The target is riboflavin kinase from Alphaproteobacteria: MARQIITGTLFTGVGQATGFTRMDWAREAFQARVGIDPFPGTVNLRIDDEEAQAGWVRVRASAGIVIQPPRSDWCNARCYRARIAGSIEAAIVLPEIGGYPKDQVELIAPVGVRAALGIADGDRVSIEVEIDD

The starting binder is a nanobody, numbered sequentially along its chain: QVQLVESGGGLVQAGGSLRLSCAASGSTLSGFFVGWYRQAPGKQRDFLAVIISPSSIDYADSVKGRFTISRDNAKNTAYLQMNSLKVEDTAVYYCAAFPPFSFFQIYWGQGTQVTVSS

Modelled complex:
Amino acid sequence: MARQIITGTLFTGVGQATGFTRMDWAREAFQARVGIDPFPGTVNLRIDDEEAQAGWVRVRASAGIVIQPPRSDWCNARCYRARIAGSIEAAIVLPEIGGYPKDQVELIAPVGVRAALGIADGDRVSIEVEIDD
Amino acid sequence: QVQLVESGGGLVQAGGSLRLSCAASGSTLSGFFVGWYRQAPGKQRDFLAVIISPSSIDYADSVKGRFTISRDNAKNTAYLQMNSLKVEDTAVYYCAAFPPFSFFQIYWGQGTQVTVSS
């Protein structure tokens, strides 16, 4: 298992995912497949420098862990286990659909990351991402 | 929960222009990502353009510079302005809306046919 470090800027994203992080089927799938029972919502990082963007390309080239929802008219999520700021076990969640922003990394975590790390929008945050060989 | 209806398709000569509309009902598009996609016979559905906010718009390389996505939240409608149309732009065009609370859920329209003649 290789690892990729990405540093980005915390922001409040359009995809505030409190709804799906509370669905029984989704919580069970995240826990079974990536070991995370998500705190409501997601953590969003803007990646806007060349190094972070190159790292994100390498992550997206990896297969990851695909979660298929129970409805055929919904899209899959591709997930990658990650660690936020060296301490919080988390997972990247990426919808498998064209047009999702390429400069945004969205994560679930078992705790409220802002409160746990004492961080706010605009702060720089590093994540370490597990990727396939 | 939200229903999308595309309109504005039709027959147009190569080099021409069309403006597609995606009217939403049942819920406001405010805060949704809205995207345009197309599917030619026997091909996969291709991404064309997405608008997240007035300052967050992206295009597929194949349409960059020719197509412009926009939205009018007061009319609850998104648009795709298509200029310099080519025969290879012939397809069924779909809009999609992505709710802000759901990674998995996508609302699709029924599609509108665009045919570009040489």

All structures and binding changes described here are computed predictions, not measurements.

The first variant puts leucine in place of Pro100, a residue in the binder's CDR3 loop that only grazes target Val14, Gly15 and Ala17. One would expect it to bind about as tightly as the starting design. Leucine rests against target Val14, and binder Gln105 reaches target Met23, but these contacts seem to add little. Proline stays.

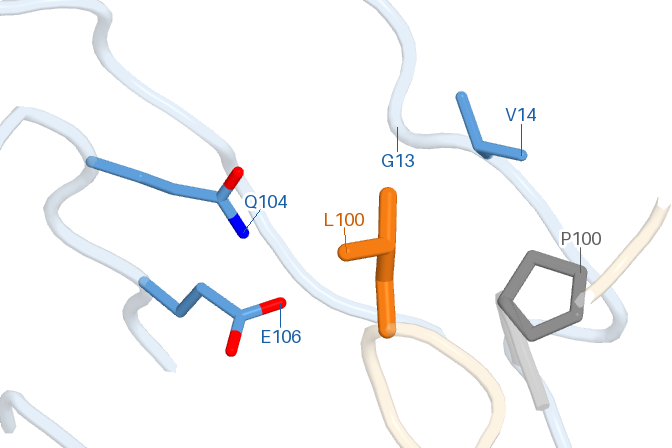
Leucine (orange) in place of Pro100 (gray), with the old binder overlaid on the new pose and target Gly13, Val14, Gln104 and Glu106 in blue. Here and below, any dashes link polar atoms that lie close in one sampled model; the discussion ignores those that don't recur across predictions.

Next come tyrosine in place of Pro100 and phenylalanine in place of Gln105, a CDR3 residue lying against target Trp74. With these substitutions, the predicted interaction is essentially undisturbed. The tyrosine meets target Val14, while the phenylalanine touches target Phe20 and Trp74. Extra aromatic surface brings no evident benefit, and neither substitution is kept.

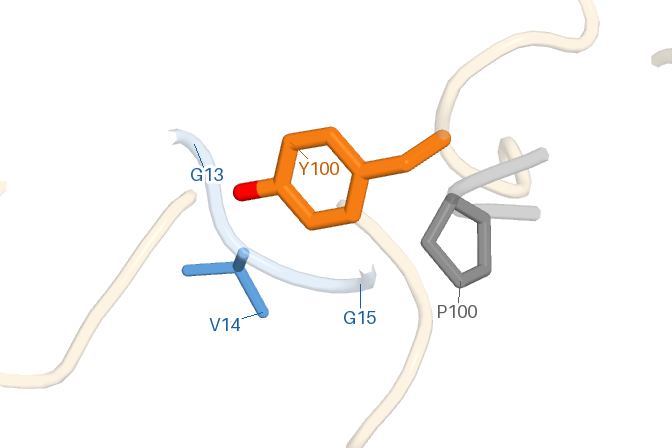
Tyrosine in place of Pro100, beside target Gly13, Val14 and Gly15.

Another variant tries threonine in place of the loosely engaged Pro100. Incorporating it is predicted to boost affinity. Threonine touches target Val14, as leucine and tyrosine do, and binder Phe104 loses contact with target Trp74, so the contacts do not explain the gain. A small polar residue may simply suit this part of the loop. This becomes the best design so far.

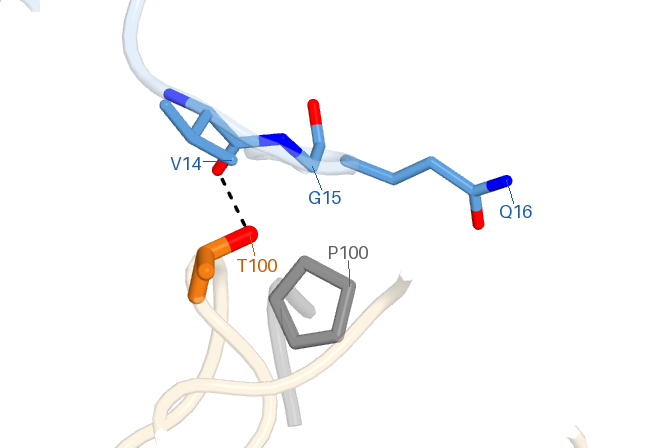
Threonine in place of Pro100, beside target Val14, Gly15 and Gln16.

Serine in place of Phe98 is then paired with glutamine in place of Ile106. Both original CDR3 residues lean on target Ile97, and Ile106 also meets target Cys75. Against the best design so far, the computed outcome is strongly negative for binding. No reliable bound pose emerges. Polar side chains probably remove hydrophobic cover from target Ile97, though neither can be blamed alone. Both are dropped.

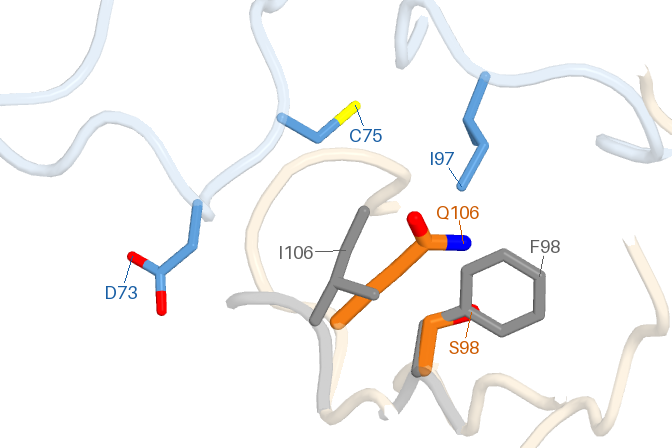
Serine in place of Phe98 and glutamine in place of Ile106, overlaid on the earlier pose near target Asp73, Cys75 and Ile97.

The next variant has leucine in place of Phe104 and arginine in place of Ile106. In CDR3, Phe104 sits among target Phe20, Trp25, Phe30, Pro69 and Ala77 and shares a backbone hydrogen bond with target Cys75, while Ile106 covers target Cys75 and Ile97. One would expect this variant to bind far more weakly than the best design so far. The binder cannot be placed with confidence, plausibly because an aromatic pocket loses its ring, a charge lands on a nonpolar patch, or both. The pair is discarded.

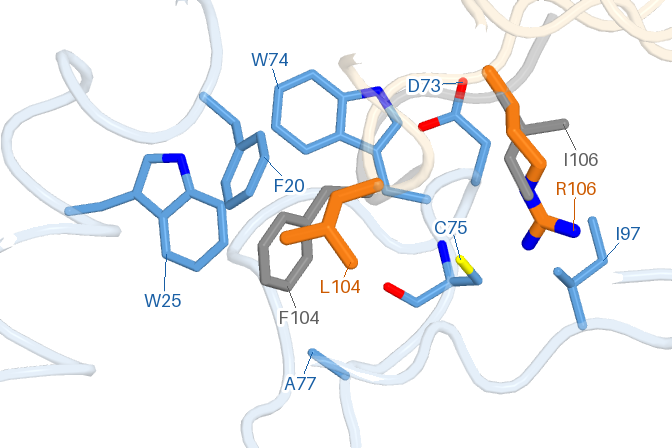
Leucine in place of Phe104 and arginine in place of Ile106, with target Phe20, Trp25, Cys75 and Ile97.

Alanine now goes in place of Phe103, a CDR3 residue that at this stage touches target Pro95. Due to this substitution, the modelled interaction is reinforced. Alanine contacts target Phe20, and neighbouring binder Phe104 gains target Ile67. Removing one bulky ring may let the next settle better into its pocket. Ala103 is carried forward with Thr100.

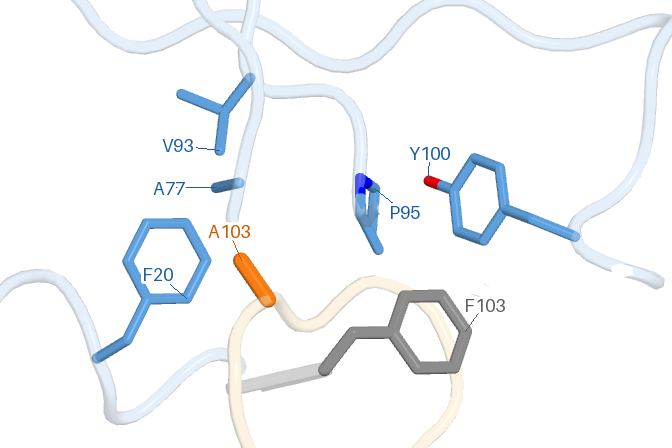
Alanine in place of Phe103, near target Phe20, Val93 and Pro95.

Isoleucine in place of Phe33 comes together with alanine in place of Pro99. Phe33, in CDR1, lies against target Tyr100 and Pro101, while Pro99, in CDR3, just brushes target Gln16. Incorporating both is expected to raise affinity. Isoleucine keeps the contact with target Pro101, alanine meets target Gly15, and binder Phe98 now reaches target Tyr100. Less bulk or a freer loop backbone could be responsible, but the effects cannot be separated. Both join the best design so far.

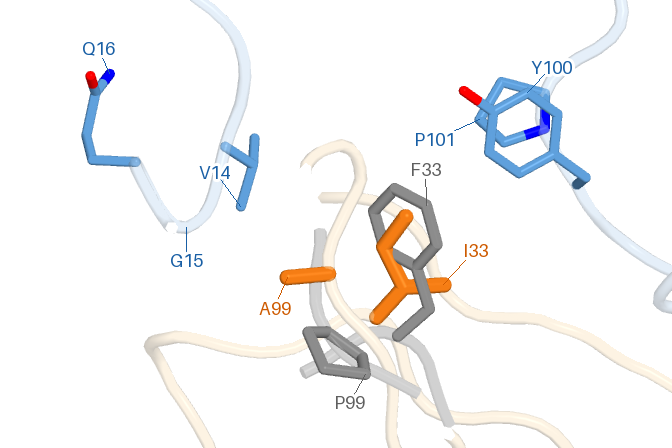
Isoleucine in place of Phe33 and alanine in place of Pro99, with target Gly15, Gln16, Tyr100 and Pro101.

The following variant carries histidine in place of Thr100 and glutamine in place of Ala103. By now the threonine hydrogen-bonds to the backbone of target Val14, and the alanine touches target Phe20. Computed against the best design so far, the outcome is negative for binding. Histidine lies along target Gly15, Gln16 and Ala17, and glutamine bonds to the backbone of that same Gln16. The pose shifts, separating binder Ile33 from target Pro101 and binder Phe98 from target Tyr100. The larger residues seem to make local contacts at the expense of others, and neither is kept.

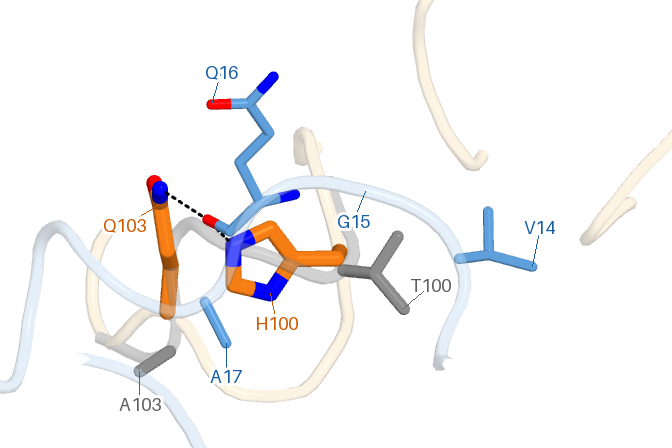
Histidine in place of Thr100 and glutamine in place of Ala103, with the old binder overlaid on the new pose near target Val14 through Ala17.

At the same positions, proline goes in place of Thr100 and leucine in place of Ala103, changing the partners of target Val14 and Phe20. One would expect weaker binding than with the best design so far. Proline touches target Val14 but cannot donate a hydrogen bond. Leucine reaches target Ala17, Phe20, Thr42, Val93 and Glu106, while binder Phe101 loses target Ala17. Crowding or the return of proline may outweigh the added contacts, so Thr100 and Ala103 stay.

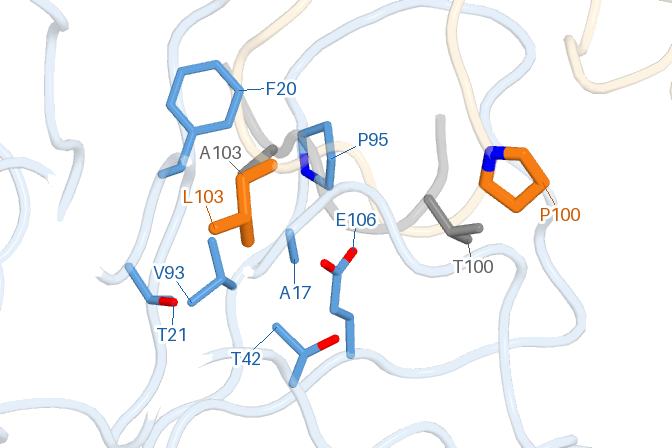
Proline in place of Thr100 and leucine in place of Ala103, with target Ala17, Phe20, Thr42, Val93 and Glu106.

Tyrosine in place of Ile33 is next combined with asparagine in place of Phe98. The isoleucine contacts target Pro101, and the phenylalanine spans target Ile97 and Tyr100. Due to this pair, the predicted interaction is severely undermined. The new tyrosine only skims target Tyr100, asparagine finds no lasting partner, and binder Trp108 loses a hydrogen bond to the backbone of target Asp73. Lost hydrophobic packing is a likely cause, although either substitution could contribute. Both are set aside.

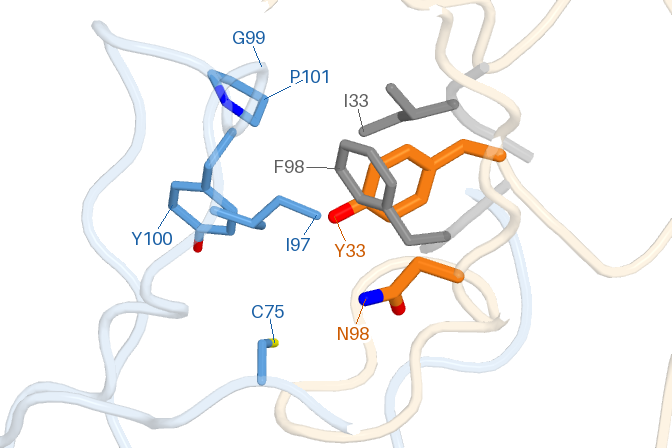
Tyrosine in place of Ile33 and asparagine in place of Phe98, near target Ile97, Tyr100 and Pro101.

Another pair puts arginine in place of Gln105, which touches target Trp74, and valine in place of Ile106, which touches target Cys75 and Ile97. Incorporating them is predicted to improve affinity. Both new residues keep those partners. Binder Thr100 trades its hydrogen bond to target Val14 for contact with target Pro101, the backbone of binder Phe101 bonds to target Tyr100, and binder Trp108 leaves target Ile97. The loop may be seating itself more favorably, though neither substitution can take the credit alone. Both are carried forward.

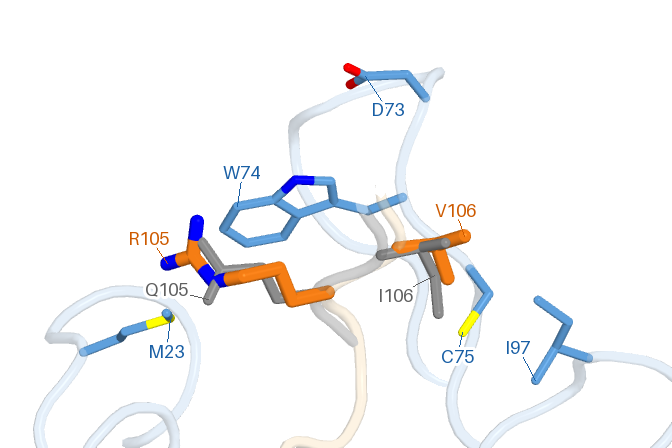
Arginine in place of Gln105 and valine in place of Ile106, with target Asp73, Trp74, Cys75 and Ile97.

Tryptophan then goes in place of Phe101 and serine in place of Phe104. Phe101, in CDR3, contacts target Phe11, Gly13, Asn44, Gln104 and Glu106, while Phe104 fills the pocket around target Trp25. Relative to the best design so far, the computed outcome is sharply negative for binding. There is no trustworthy pose to inspect. Serine presumably leaves the pocket unfilled, and tryptophan may be too large for its site. Both phenylalanines stay.

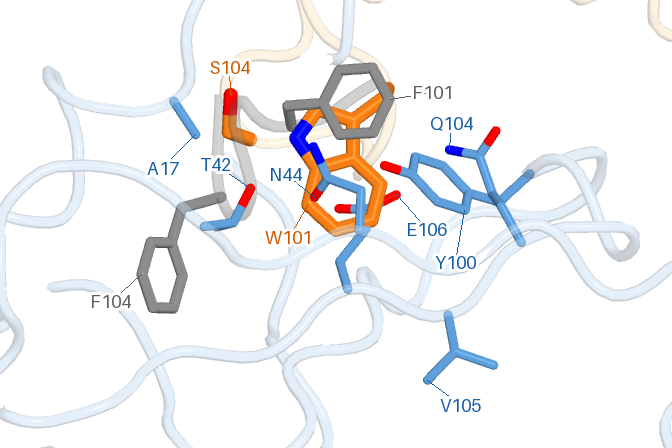
Tryptophan in place of Phe101 and serine in place of Phe104, overlaid on the earlier pose with target Asn44, Tyr100, Gln104 and Glu106.

A single substitution puts tyrosine in place of Phe104, which is surrounded by target Phe20, Trp25, Phe30, Ile67, Pro69, Trp74, Asn76 and Ala77. One would expect this variant to bind much more weakly than the best design so far. Tyrosine keeps the backbone bond to target Cys75 but packs only against target Trp25 and Ala77. Binder Phe101 loses its backbone hydrogen bonds, and a new salt bridge from binder Asp58 to target Lys102 does not compensate. The largely nonpolar pocket apparently has trouble housing even one added hydroxyl, so tyrosine is dropped.

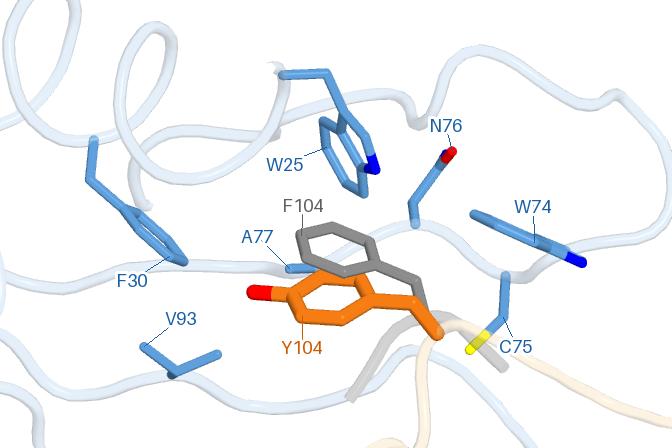
Tyrosine in place of Phe104, among target Trp25, Phe30, Trp74, Cys75 and Ala77.

Isoleucine is tried in place of Phe98, the ring bridging target Ile97 and Tyr100. Due to this substitution, the modelled interaction is greatly weakened. Isoleucine holds target Ile97 but misses target Tyr100, and binder Thr100 loses target Tyr100 and Pro101. Hydrophobicity alone seems insufficient here, and the reach and flat face of the ring probably matter. Phe98 is retained.

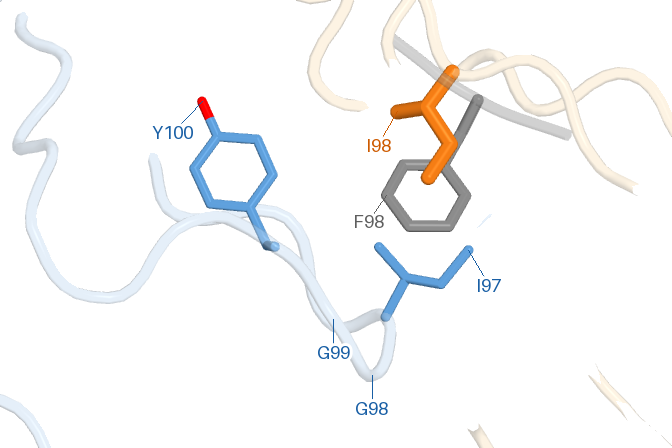
Isoleucine in place of Phe98, beside target Ile97, Gly98, Gly99 and Tyr100.

Tyrosine in place of Ile52, a CDR2 residue resting on target Pro101, is combined with glutamine in place of the pocket-filling Phe104. Incorporating both is predicted to reduce affinity substantially. Tyrosine keeps target Pro101 and bonds to the backbone of target Gly99. Glutamine bonds to the backbones of target Ile67 and Cys75 but loses much of the pocket lining, including target Trp25 and Phe30. New hydrogen bonds probably cannot replace the buried ring, although the tyrosine's share is unknown. Neither is kept.

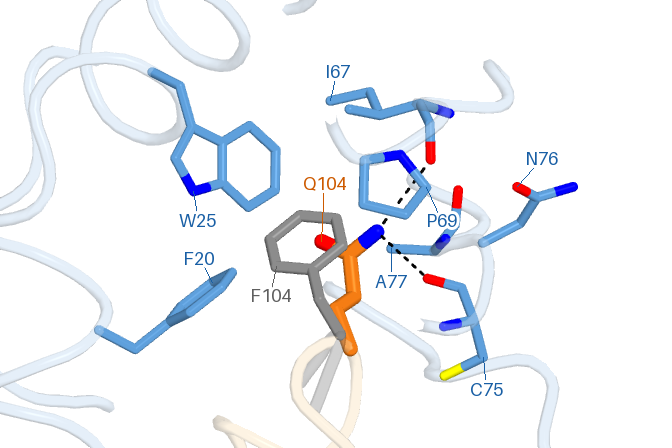
Glutamine in place of Phe104, among target Phe20, Trp25, Ile67 and Cys75.

The best design overall carries Ile33, Ala99, Thr100, Ala103, Arg105 and Val106, has a confidently modelled interface, and is predicted to bind far better than the start: QVQLVESGGGLVQAGGSLRLSCAASGSTLSGFIVGWYRQAPGKQRDFLAVIISPSSIDYADSVKGRFTISRDNAKNTAYLQMNSLKVEDTAVYYCAAFATFSAFRVYWGQGTQVTVSS

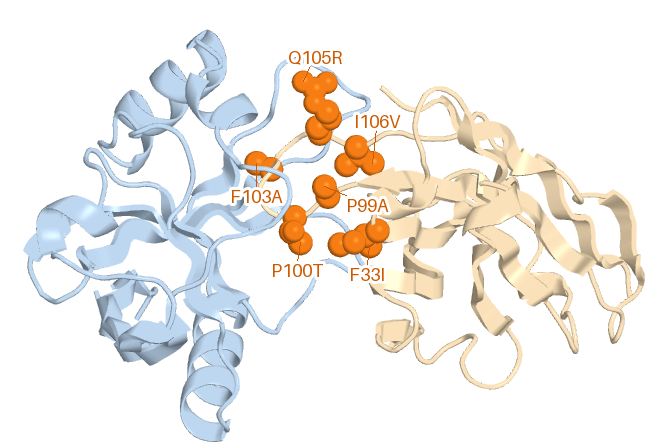
The final complex, with the target in pale blue, the binder in pale orange and the side chains that differ from the start as orange spheres.

For this target, the predictions favor an interface carried by three CDR3 phenylalanines. Binder Phe104 fills the pocket lined by target Phe20, Trp25 and Phe30, and binder Phe98 spans target Ile97 and Tyr100. Even a fairly conservative substitution at either is costly. Binder Phe101 also makes broad contacts, though it is never changed alone. Binder Tyr37, Phe47, Val50, Ile52 and Ile33 add largely nonpolar support along the target loop from Ile97 to Pro101.

Around these anchors, the predictions favor compact binder residues: threonine at 100 and alanine at 103 individually, and isoleucine at 33 with alanine at 99 as a pair. Arginine at 105 is favored together with valine at 106, a position that appears best kept nonpolar. They argue against bulk at 103, polar groups at 104, and giving up the ring at 98 or 104, even when new hydrogen bonds form in exchange.